Interviewer: The target is bacterial single-stranded DNA-binding protein: MNKVILMGRLTKKPEVKYTQQNVAVARYTLAVARRFQQKGQSEVDFINCITFGKSAEFAQKYLNKGKQIAIVGKIQVRSWENENSQKQWSTEVIVEEQYFADSKVNETEGNSFNTVEQSDDDLPF

The starting nanobody, numbered sequentially, is: QVQLVESGGGLVQVGGSLRLSCVVSGSVSNIKVIGWYRQAPGKRREMVADIERDGLPLYAGSVKGRFTISRDNAKKTSYLQMNNVKPEDTGVYYCRLEARRTYWGQGTQVTVSS

Folding the sequences together gives this model.
Amino acid sequence: MNKVILMGRLTKKPEVKYTQQNVAVARYTLAVARRFQQKGQSEVDFINCITFGKSAEFAQKYLNKGKQIAIVGKIQVRSWENENSQKQWSTEVIVEEQYFADSKVNETEGNSFNTVEQSDDDLPF
Amino acid sequence: QVQLVESGGGLVQVGGSLRLSCVVSGSVSNIKVIGWYRQAPGKRREMVADIERDGLPLYAGSVKGRFTISRDNAKKTSYLQMNNVKPEDTGVYYCRLEARRTYWGQGTQVTVSS
Repeated sequence: MNKVILMGRLTKKPEVKYTQQNVAVARYTLAVARRFQQKGQSEVDFINCITFGKSAEFAQKYLNKGKQIAIVGKIQVRSWENENSQKQWSTEVIVEEQYFADSKVNETEGNSFNTVEQSDDDLPF
Repeated sequence: QVQLVESGGGLVQVGGSLRLSCVVSGSVSNIKVIGWYRQAPGKRREMVADIERDGLPLYAGSVKGRFTISRDNAKKTSYLQMNNVKPEDTGVYYCRLEARRTYWGQGTQVTVSS
């Protein structure tokens, strides 16, 4: 089982691009507050997110810097070797569901019915 | 140290094709993205196409279906094949490499004429 649930604010407007097959791909970073504070420690985690297809089009249309959303997705870890033959790692969240979480707009735009869900068969790869 | 050298720019007729090349020289590690940006007169520089490490080619909406990016890792070269060009494609095309630092090429002019 691989499932992630996050709530946070976008650090900037999503970057939207398209595959060769014209499938939309959106990337954004969520600033996620930590539950417990430590003296002198950062209180925010920056989580890299990617989504595809209709969910990416939703992100392009509705999400902007500072918007608070909740997401459901899964963790993907990719690895490669650098020029020194050292293994490197990259972690992203594949977003499957997006919800508005801003209390100011939670009843008008936070409706889950307006959220485009992404399944594994919608992935372009 | 690290240099990006673009070539292949020039004048092309509407509906025509042009191929841009970007050669990476020097030593660079942990390349995250290599790609192409463009800047039209009076406009902001915009992404055209890129390739992430281990990733698929990705395109701006304005060029999807018309442009194709590729790379040859052995030659440290990225290519941008521009097909069915439009007047809106006119601008200076920059090669970009993102690793620990961001590197830009000098730019190559593409002019689309009718």

Designer: All structures and binding outcomes here come from computation, not measurement.

Interviewer: The first candidate carries Arg53→Phe and Tyr59→His in the binder's CDR2. What do the original residues touch?

Designer: Arg53 lies against target Trp80, while Tyr59 meets target Tyr18, Thr19 and Gln20. Predicted affinity is higher, making this the incumbent. Phe53 extends to target Glu81 and Asn82, and His59 adds a hydrogen bond to the target's Tyr18 backbone. Either could be responsible.

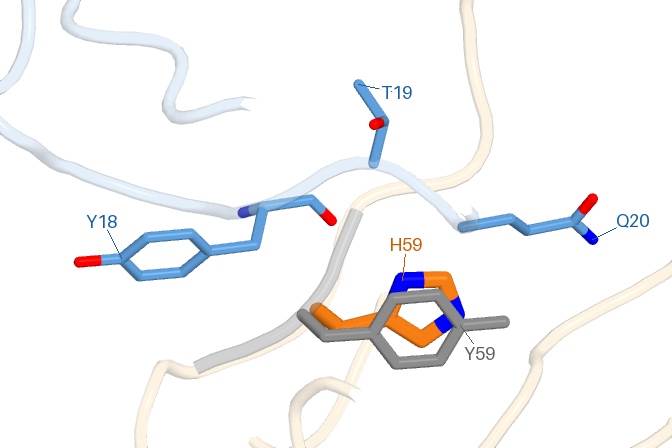
Tyr59→His beside target Tyr18, Thr19 and Gln20, with the old side chain gray, the new orange and target residues blue. Here and below, any dashes link polar atoms that lie close in one sampled model; the text counts only contacts that most of the models share.

Interviewer: What about Phe53→Ile with Gly55→Glu?

Designer: Phe53 covers target Trp80 through Asn82, and Gly55 grazes target Arg78. This comes out behind in the prediction. Ile53 keeps Trp80 but loses the other two. Glu55 forms salt bridges with target Arg27 and Arg78, yet sits near target Glu92, where repulsion may offset them.

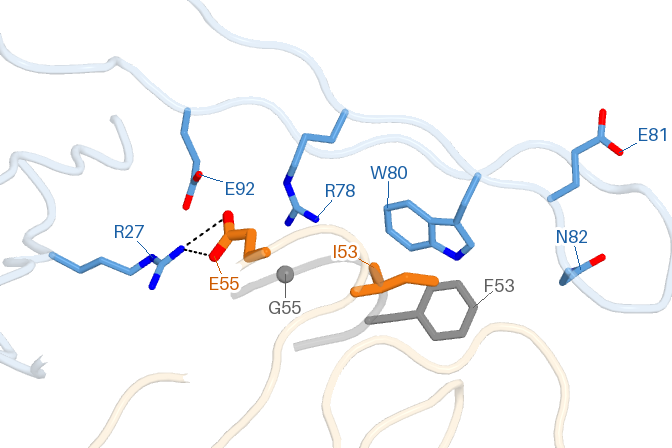
Phe53→Ile and Gly55→Glu near target Arg27, Arg78, Trp80 and Glu92.

Interviewer: And Ser29→Asn in CDR1, with Leu58→Ile in CDR2?

Designer: Ser29 makes a backbone hydrogen bond to target Glu83; Leu58 rests on target Lys17, Thr19 and Val25. The pair scores far below the incumbent, with no reliable binding arrangement. Isoleucine branches closer to the backbone and may fit that patch poorly.

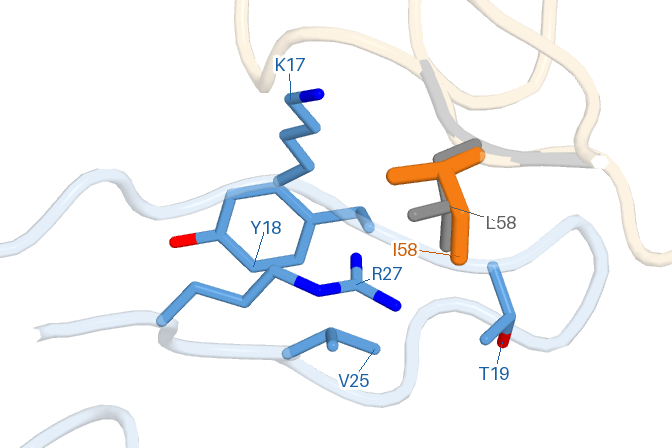
Leu58→Ile beside target Lys17, Thr19 and Val25.

Interviewer: Suppose Phe53→Arg and His59→Tyr restore the originals, alongside Pro57→Gln.

Designer: Phe53 and His59 hold the target's Trp80 and Tyr18 regions, and Pro57 skims target Tyr18 through Gln20. The prediction is about level, so the incumbent stays. Arg53 hydrogen-bonds to target Ser90, Tyr59 keeps the backbone pairing, and Gln57 remains peripheral. Neither phenylalanine nor histidine seems indispensable.

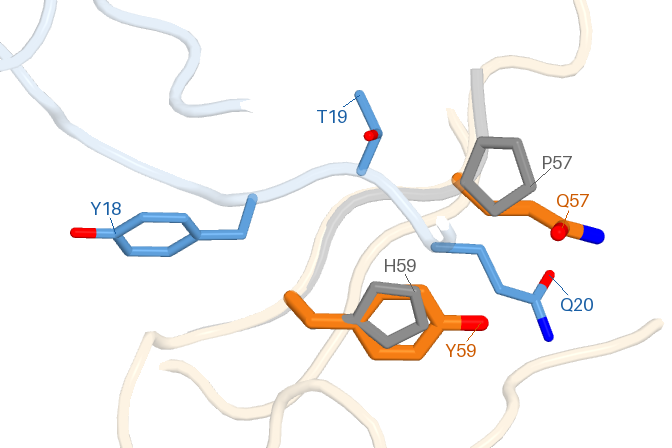
His59→Tyr and Pro57→Gln beside target Tyr18, Thr19 and Gln20.

Interviewer: How do Phe53→Asp, Gly55→Asn and Leu56→Asn fare?

Designer: Phe53 leans on target Trp80, Gly55 brushes target Arg78, and Leu56 touches target Pro124. Predicted affinity is much lower, and the placement becomes uncertain. Trading two hydrophobic side chains for small polar ones plausibly removes useful packing.

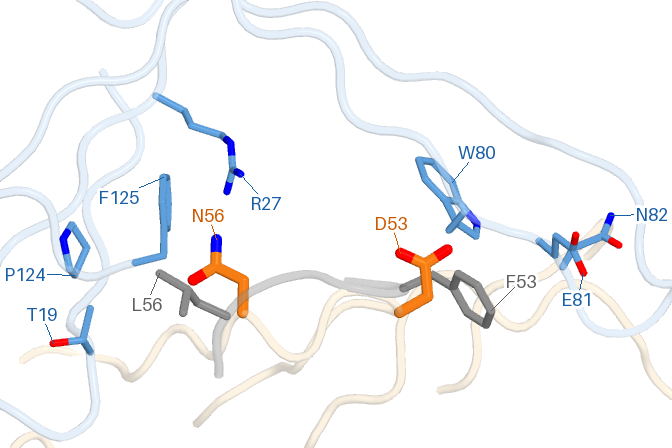
Phe53→Asp and Leu56→Asn, overlaid on the earlier pose, near target Trp80 and Pro124.

Interviewer: Next is Pro57→Ala, with Ala99→Ser and Arg100→Ser in CDR3.

Designer: Pro57 is marginal, and neither CDR3 residue has a lasting target contact. This candidate comes out ahead in the prediction and becomes the incumbent. Both serines hydrogen-bond to target Glu83, and Ser100 also meets target Asn82. Binder Val28 gains Glu83 too, and Phe53 reaches target Arg78 and Ser79. Hydroxyls suit a carboxylate, so the serines may explain the gain, though Ala57 could contribute.

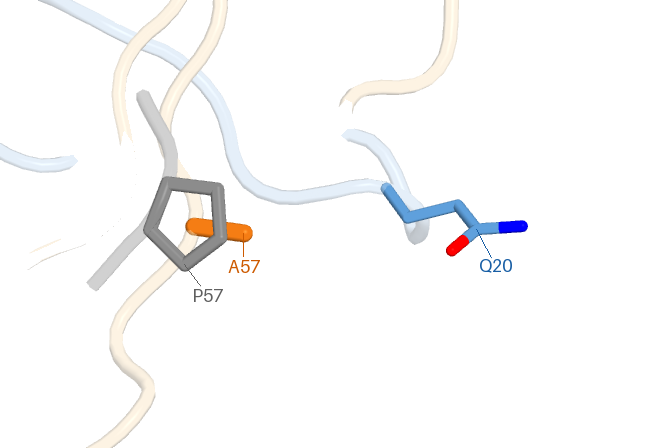
Pro57→Ala near target Gln20.

Interviewer: What happens with Lys32→Thr, Leu56→Trp and Leu58→Val?

Designer: Lys32, in CDR1, lies along target Trp80. Leu56 now just brushes target Arg27, while Leu58 covers the target's Val25 patch. The candidate falls far behind in the prediction, without a dependable pose. Shortening two packing side chains could hurt, as could tryptophan's bulk.

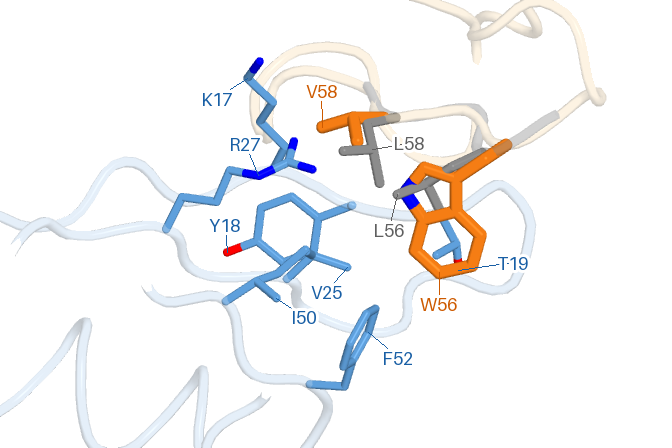
Leu58→Val and Leu56→Trp, overlaid on the earlier pose, near target Lys17, Val25 and Arg27.

Interviewer: Then Glu52→Trp in CDR2, with Ser100→Lys and Arg101→Tyr?

Designer: Glu52 forms salt bridges with target Arg27 and Arg78. Ser100 bonds to target Glu83, which Arg101 hardly reaches. Predicted affinity is lower. Trp52 lies against Arg27 but cannot pair charges, and neither new CDR3 residue holds a contact. Those lost polar interactions probably matter.

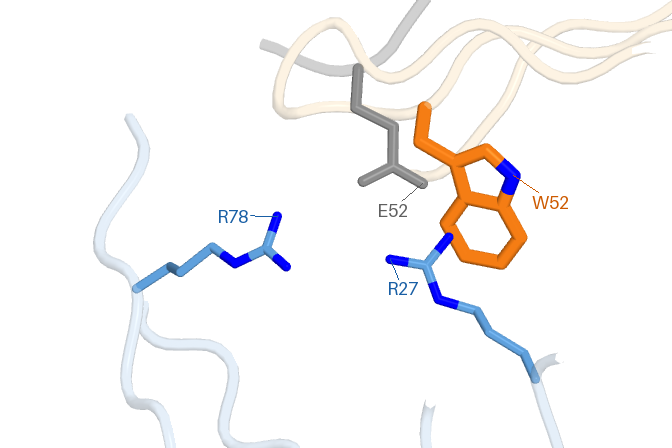
Glu52→Trp beside target Arg27 and Arg78.

Interviewer: What of Leu56→Ile and Ala57→Thr?

Designer: Both sit at the fringe, near target Arg27 and Gln20 respectively. Together they score far below the incumbent. The new residues also make little contact, while binder Val28, Phe53 and Thr68 each lose one. Adjacent beta-branched residues might distort CDR2, but the contacts don't explain so large a drop.

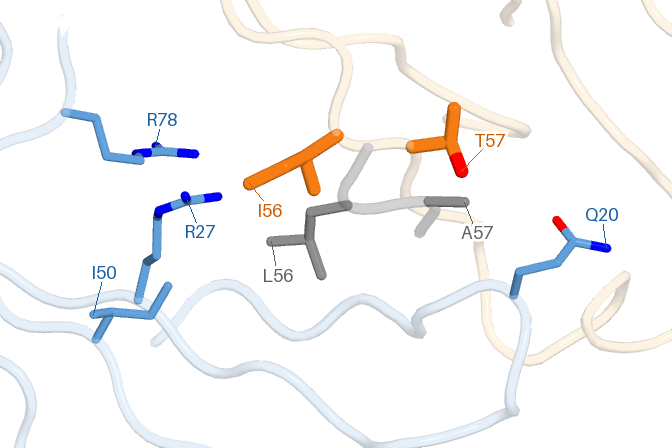
Ala57→Thr and Leu56→Ile near target Gln20, Arg27 and Arg78.

Interviewer: How about Glu52→Tyr with His59→Ile?

Designer: Glu52 pairs with the two target arginines; His59 bonds to the target's Tyr18 backbone and touches its Gln20. This lands behind in the prediction. Tyr52 offers only a hydrogen bond to target Arg27, and Ile59 keeps the backbone pairing but loses the extra bond. Either loss could count.

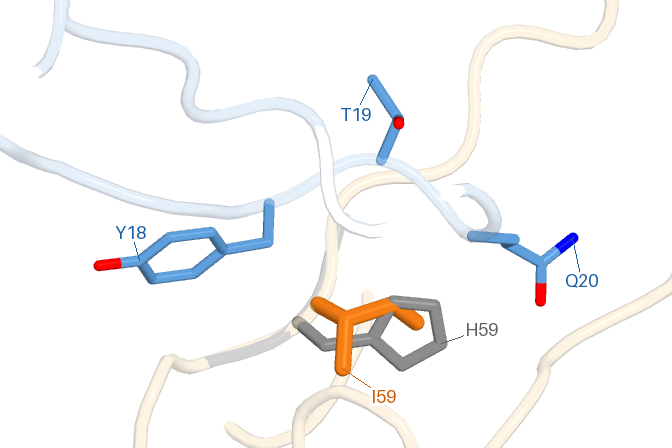
His59→Ile beside target Tyr18, Thr19 and Gln20.

Interviewer: And Leu58→Ile with His59→Trp?

Designer: These neighbours lie along the target strand carrying Lys17 through Thr19. Predicted affinity is far lower, and no trustworthy pose emerges. Altering both shapes may upset the close fit that backbone pairing requires.

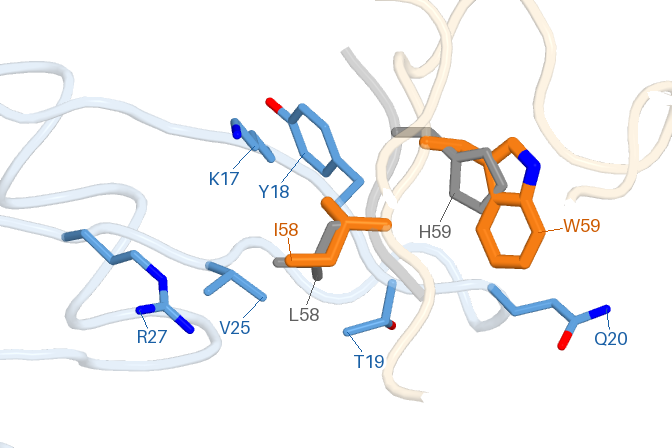
His59→Trp and Leu58→Ile near target Lys17, Tyr18, Thr19 and Val25.

Interviewer: Does Leu56→Ile with Leu58→Phe change things?

Designer: Leu56 grazes target Arg27, and Leu58 sits on target Lys17, Thr19 and Val25. The result scores well below the incumbent. Ile56 has no stable contact. Phe58 adds target Tyr18, but binder His59 loses its extra bond there, suggesting that the ring displaces its neighbour.

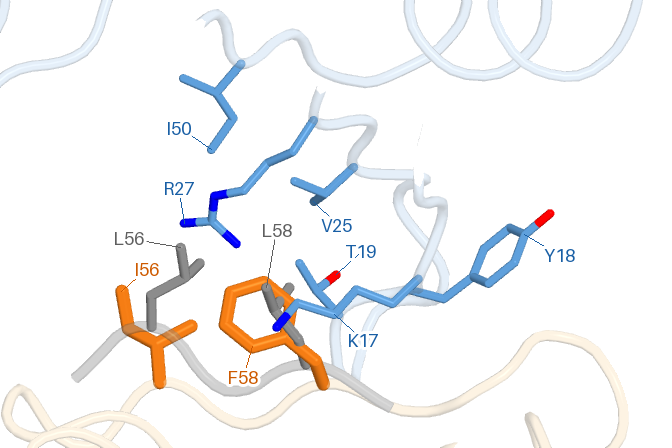
Leu58→Phe and Leu56→Ile near target Lys17, Tyr18, Val25 and Arg27.

Interviewer: What about Glu52→Gln and Ser99→Asn?

Designer: Glu52 bridges target Arg27 and Arg78, and Ser99 bonds to target Glu83. The prediction puts this candidate behind. Gln52 only skims target Lys17 and Arg27, and Asn99 loses its hold. Glutamine keeps glutamate's shape without its charge, which points to charge mattering, although position 99 changes too.

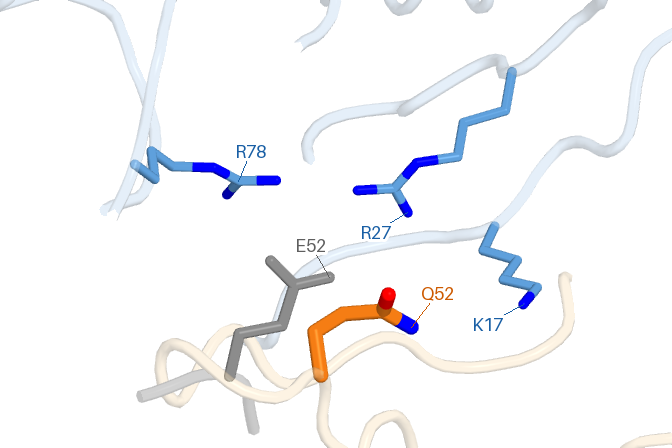
Glu52→Gln near target Lys17, Arg27 and Arg78.

Interviewer: Now Asp50→Phe, Asp54→Tyr and Ala57→Thr, all in CDR2.

Designer: Asp50 forms a salt bridge with target Lys17, Asp54 forms one with target Arg78, and Ala57 is peripheral. Predicted affinity drops sharply, leaving the pose unresolved. Aromatic rings probably substitute poorly for acids facing this basic surface.

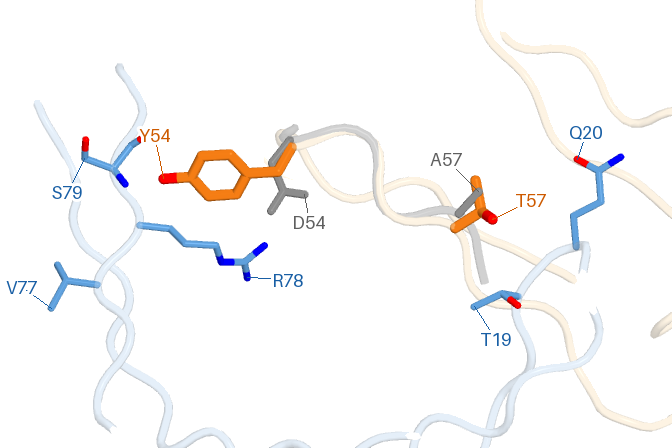
Asp54→Tyr and Ala57→Thr, overlaid on the earlier pose, near target Gln20 and Arg78.

Interviewer: And Glu52→Gln paired with Ser99→Leu?

Designer: The original partners are again the target's two arginines and its Glu83. This scores below the incumbent. Gln52 hydrogen-bonds to target Arg27 and Leu99 rests against Glu83, apparently too little to replace two salt bridges and the serine's bond.

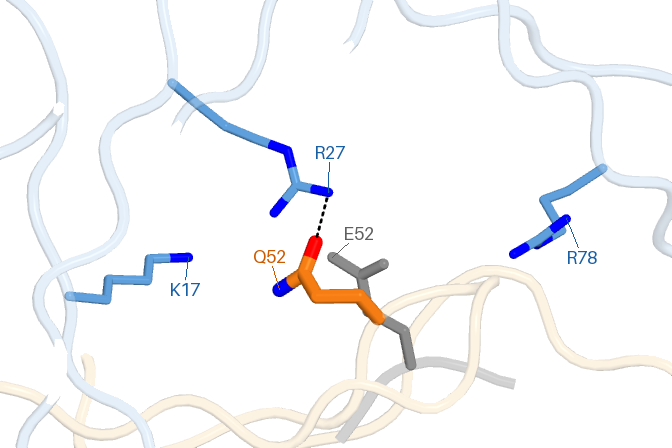
Glu52→Gln beside target Lys17, Arg27 and Arg78.

Interviewer: What do Phe53→Leu and Ser100→Tyr do?

Designer: Phe53 spans target Arg78 through Trp80, while Ser100 engages target Asn82 and Glu83. The candidate comes out far behind in the prediction. Leu53 retains only Trp80, and Tyr100 finds no steady partner. Both sites loosen, which probably accounts for it.

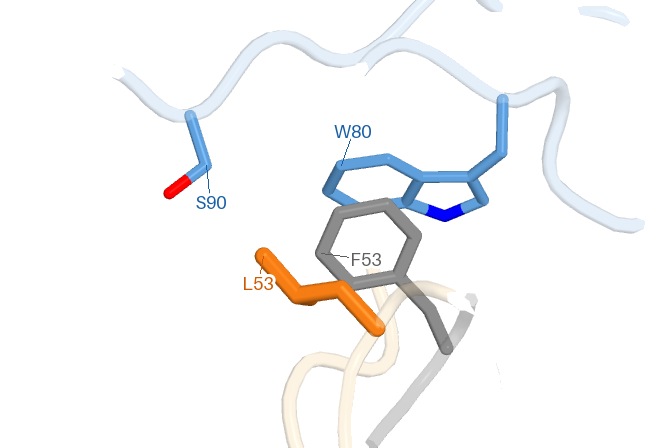
Phe53→Leu near target Trp80 and Ser90, with the old binder overlaid on the new pose.

Interviewer: How does Ser29→Lys with His59→Trp compare?

Designer: Ser29 now bonds to the backbone of target Asn82, and His59 to that of target Tyr18. Predicted affinity is much lower. Lys29 merely brushes target Glu83 and Asn84. Trp59 keeps the backbone pairing and touches target Thr19 and Gln20, but lacks histidine's extra bond. The larger side chains may crowd both sites.

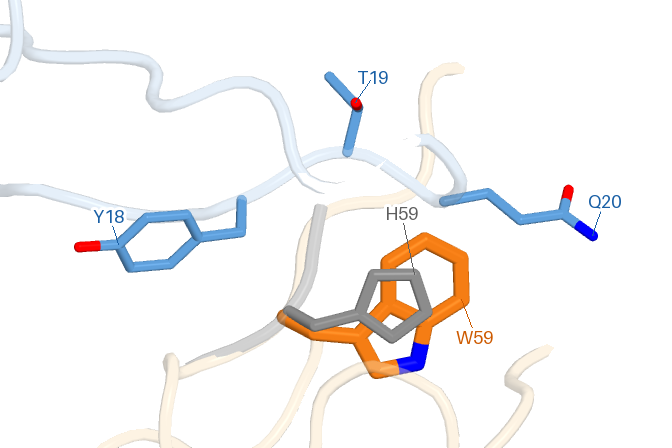
His59→Trp beside target Tyr18, Thr19 and Gln20.

Interviewer: Take Val28→Leu, Leu58→Phe and Ser100→Asn.

Designer: Val28 and Ser100 both meet target Glu83, and Leu58 covers the target's Val25 patch. The trio scores far below the incumbent. Leu28 scarcely reaches Glu83, and Asn100 loses contact. Phe58 again adds target Tyr18 while binder His59 shifts its hydrogen bond, this time to target Thr19. More contact need not mean a better fit.

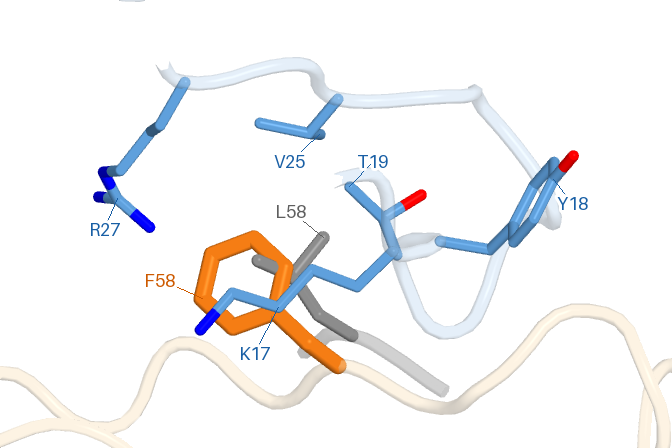
Leu58→Phe beside target Lys17, Tyr18, Thr19 and Val25.

Interviewer: What about Val28→His and Asn30→Gly in CDR1?

Designer: Val28 rests on target Glu83, and Asn30 on target Glu81. This comes out ahead in the prediction and takes over as incumbent. His28 only grazes target Glu83 and Ser85, but Gly30 makes a backbone-to-backbone hydrogen bond with Glu81, and binder Val2 gains Glu83. Glycine's flexibility may let the loop approach closely, though neither mutation is tested alone.

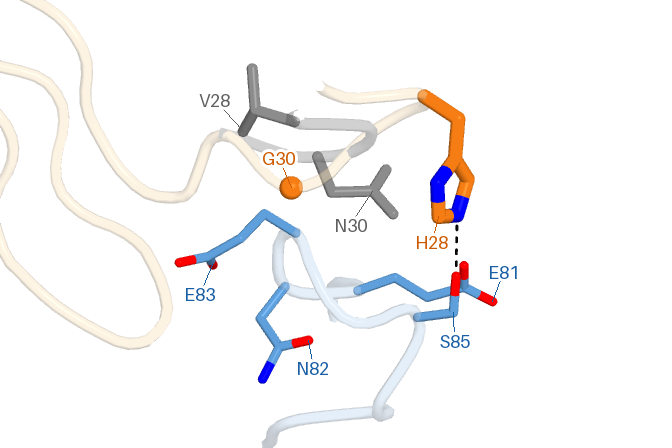
Asn30→Gly and Val28→His near target Glu81, Glu83 and Ser85.

Interviewer: Which design is best overall?

Designer: That one, carrying Val28→His, Asn30→Gly, Arg53→Phe, Pro57→Ala, Tyr59→His, Ala99→Ser and Arg100→Ser. Its predicted affinity is far higher than the starting nanobody's, and its interface is modelled confidently. The sequence is: QVQLVESGGGLVQVGGSLRLSCVVSGSHSGIKVIGWYRQAPGKRREMVADIEFDGLALHAGSVKGRFTISRDNAKKTSYLQMNNVKPEDTGVYYCRLESSRTYWGQGTQVTVSS

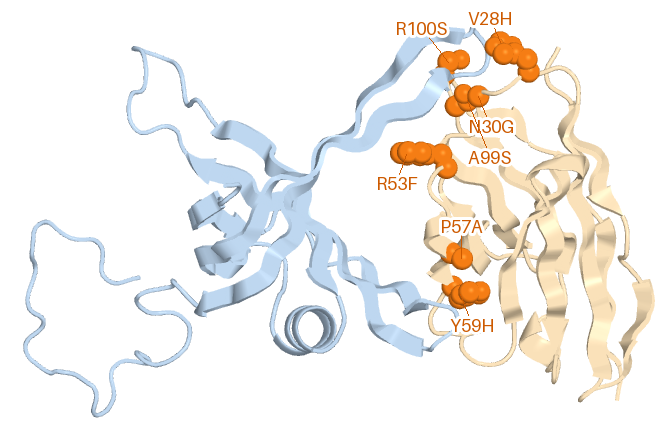
The final complex, with the target pale blue, the binder pale orange and side chains differing from the start as orange spheres.

Interviewer: So what does this target want from a binder?

Designer: The predictions favor acids at binder positions 50, 52 and 54, facing target Lys17, Arg27 and Arg78. They favor leucine at 58 on the target's Val25 patch, beside histidine, or perhaps tyrosine, at 59, pairing backbones with target Tyr18. Binder Phe53 and Lys32 cover target Trp80, though arginine at 53 appears workable. At the target's Glu81 to Glu83 stretch, small residues are preferred: glycine at binder position 30 and serines at 99 and 100.

Candidates fare worse when they neutralize those acids, enlarge the serines, replace Leu56 or Leu58, or carry threonine at 57 or tryptophan at 59. Every candidate combines mutations, so each single-position preference remains an inference.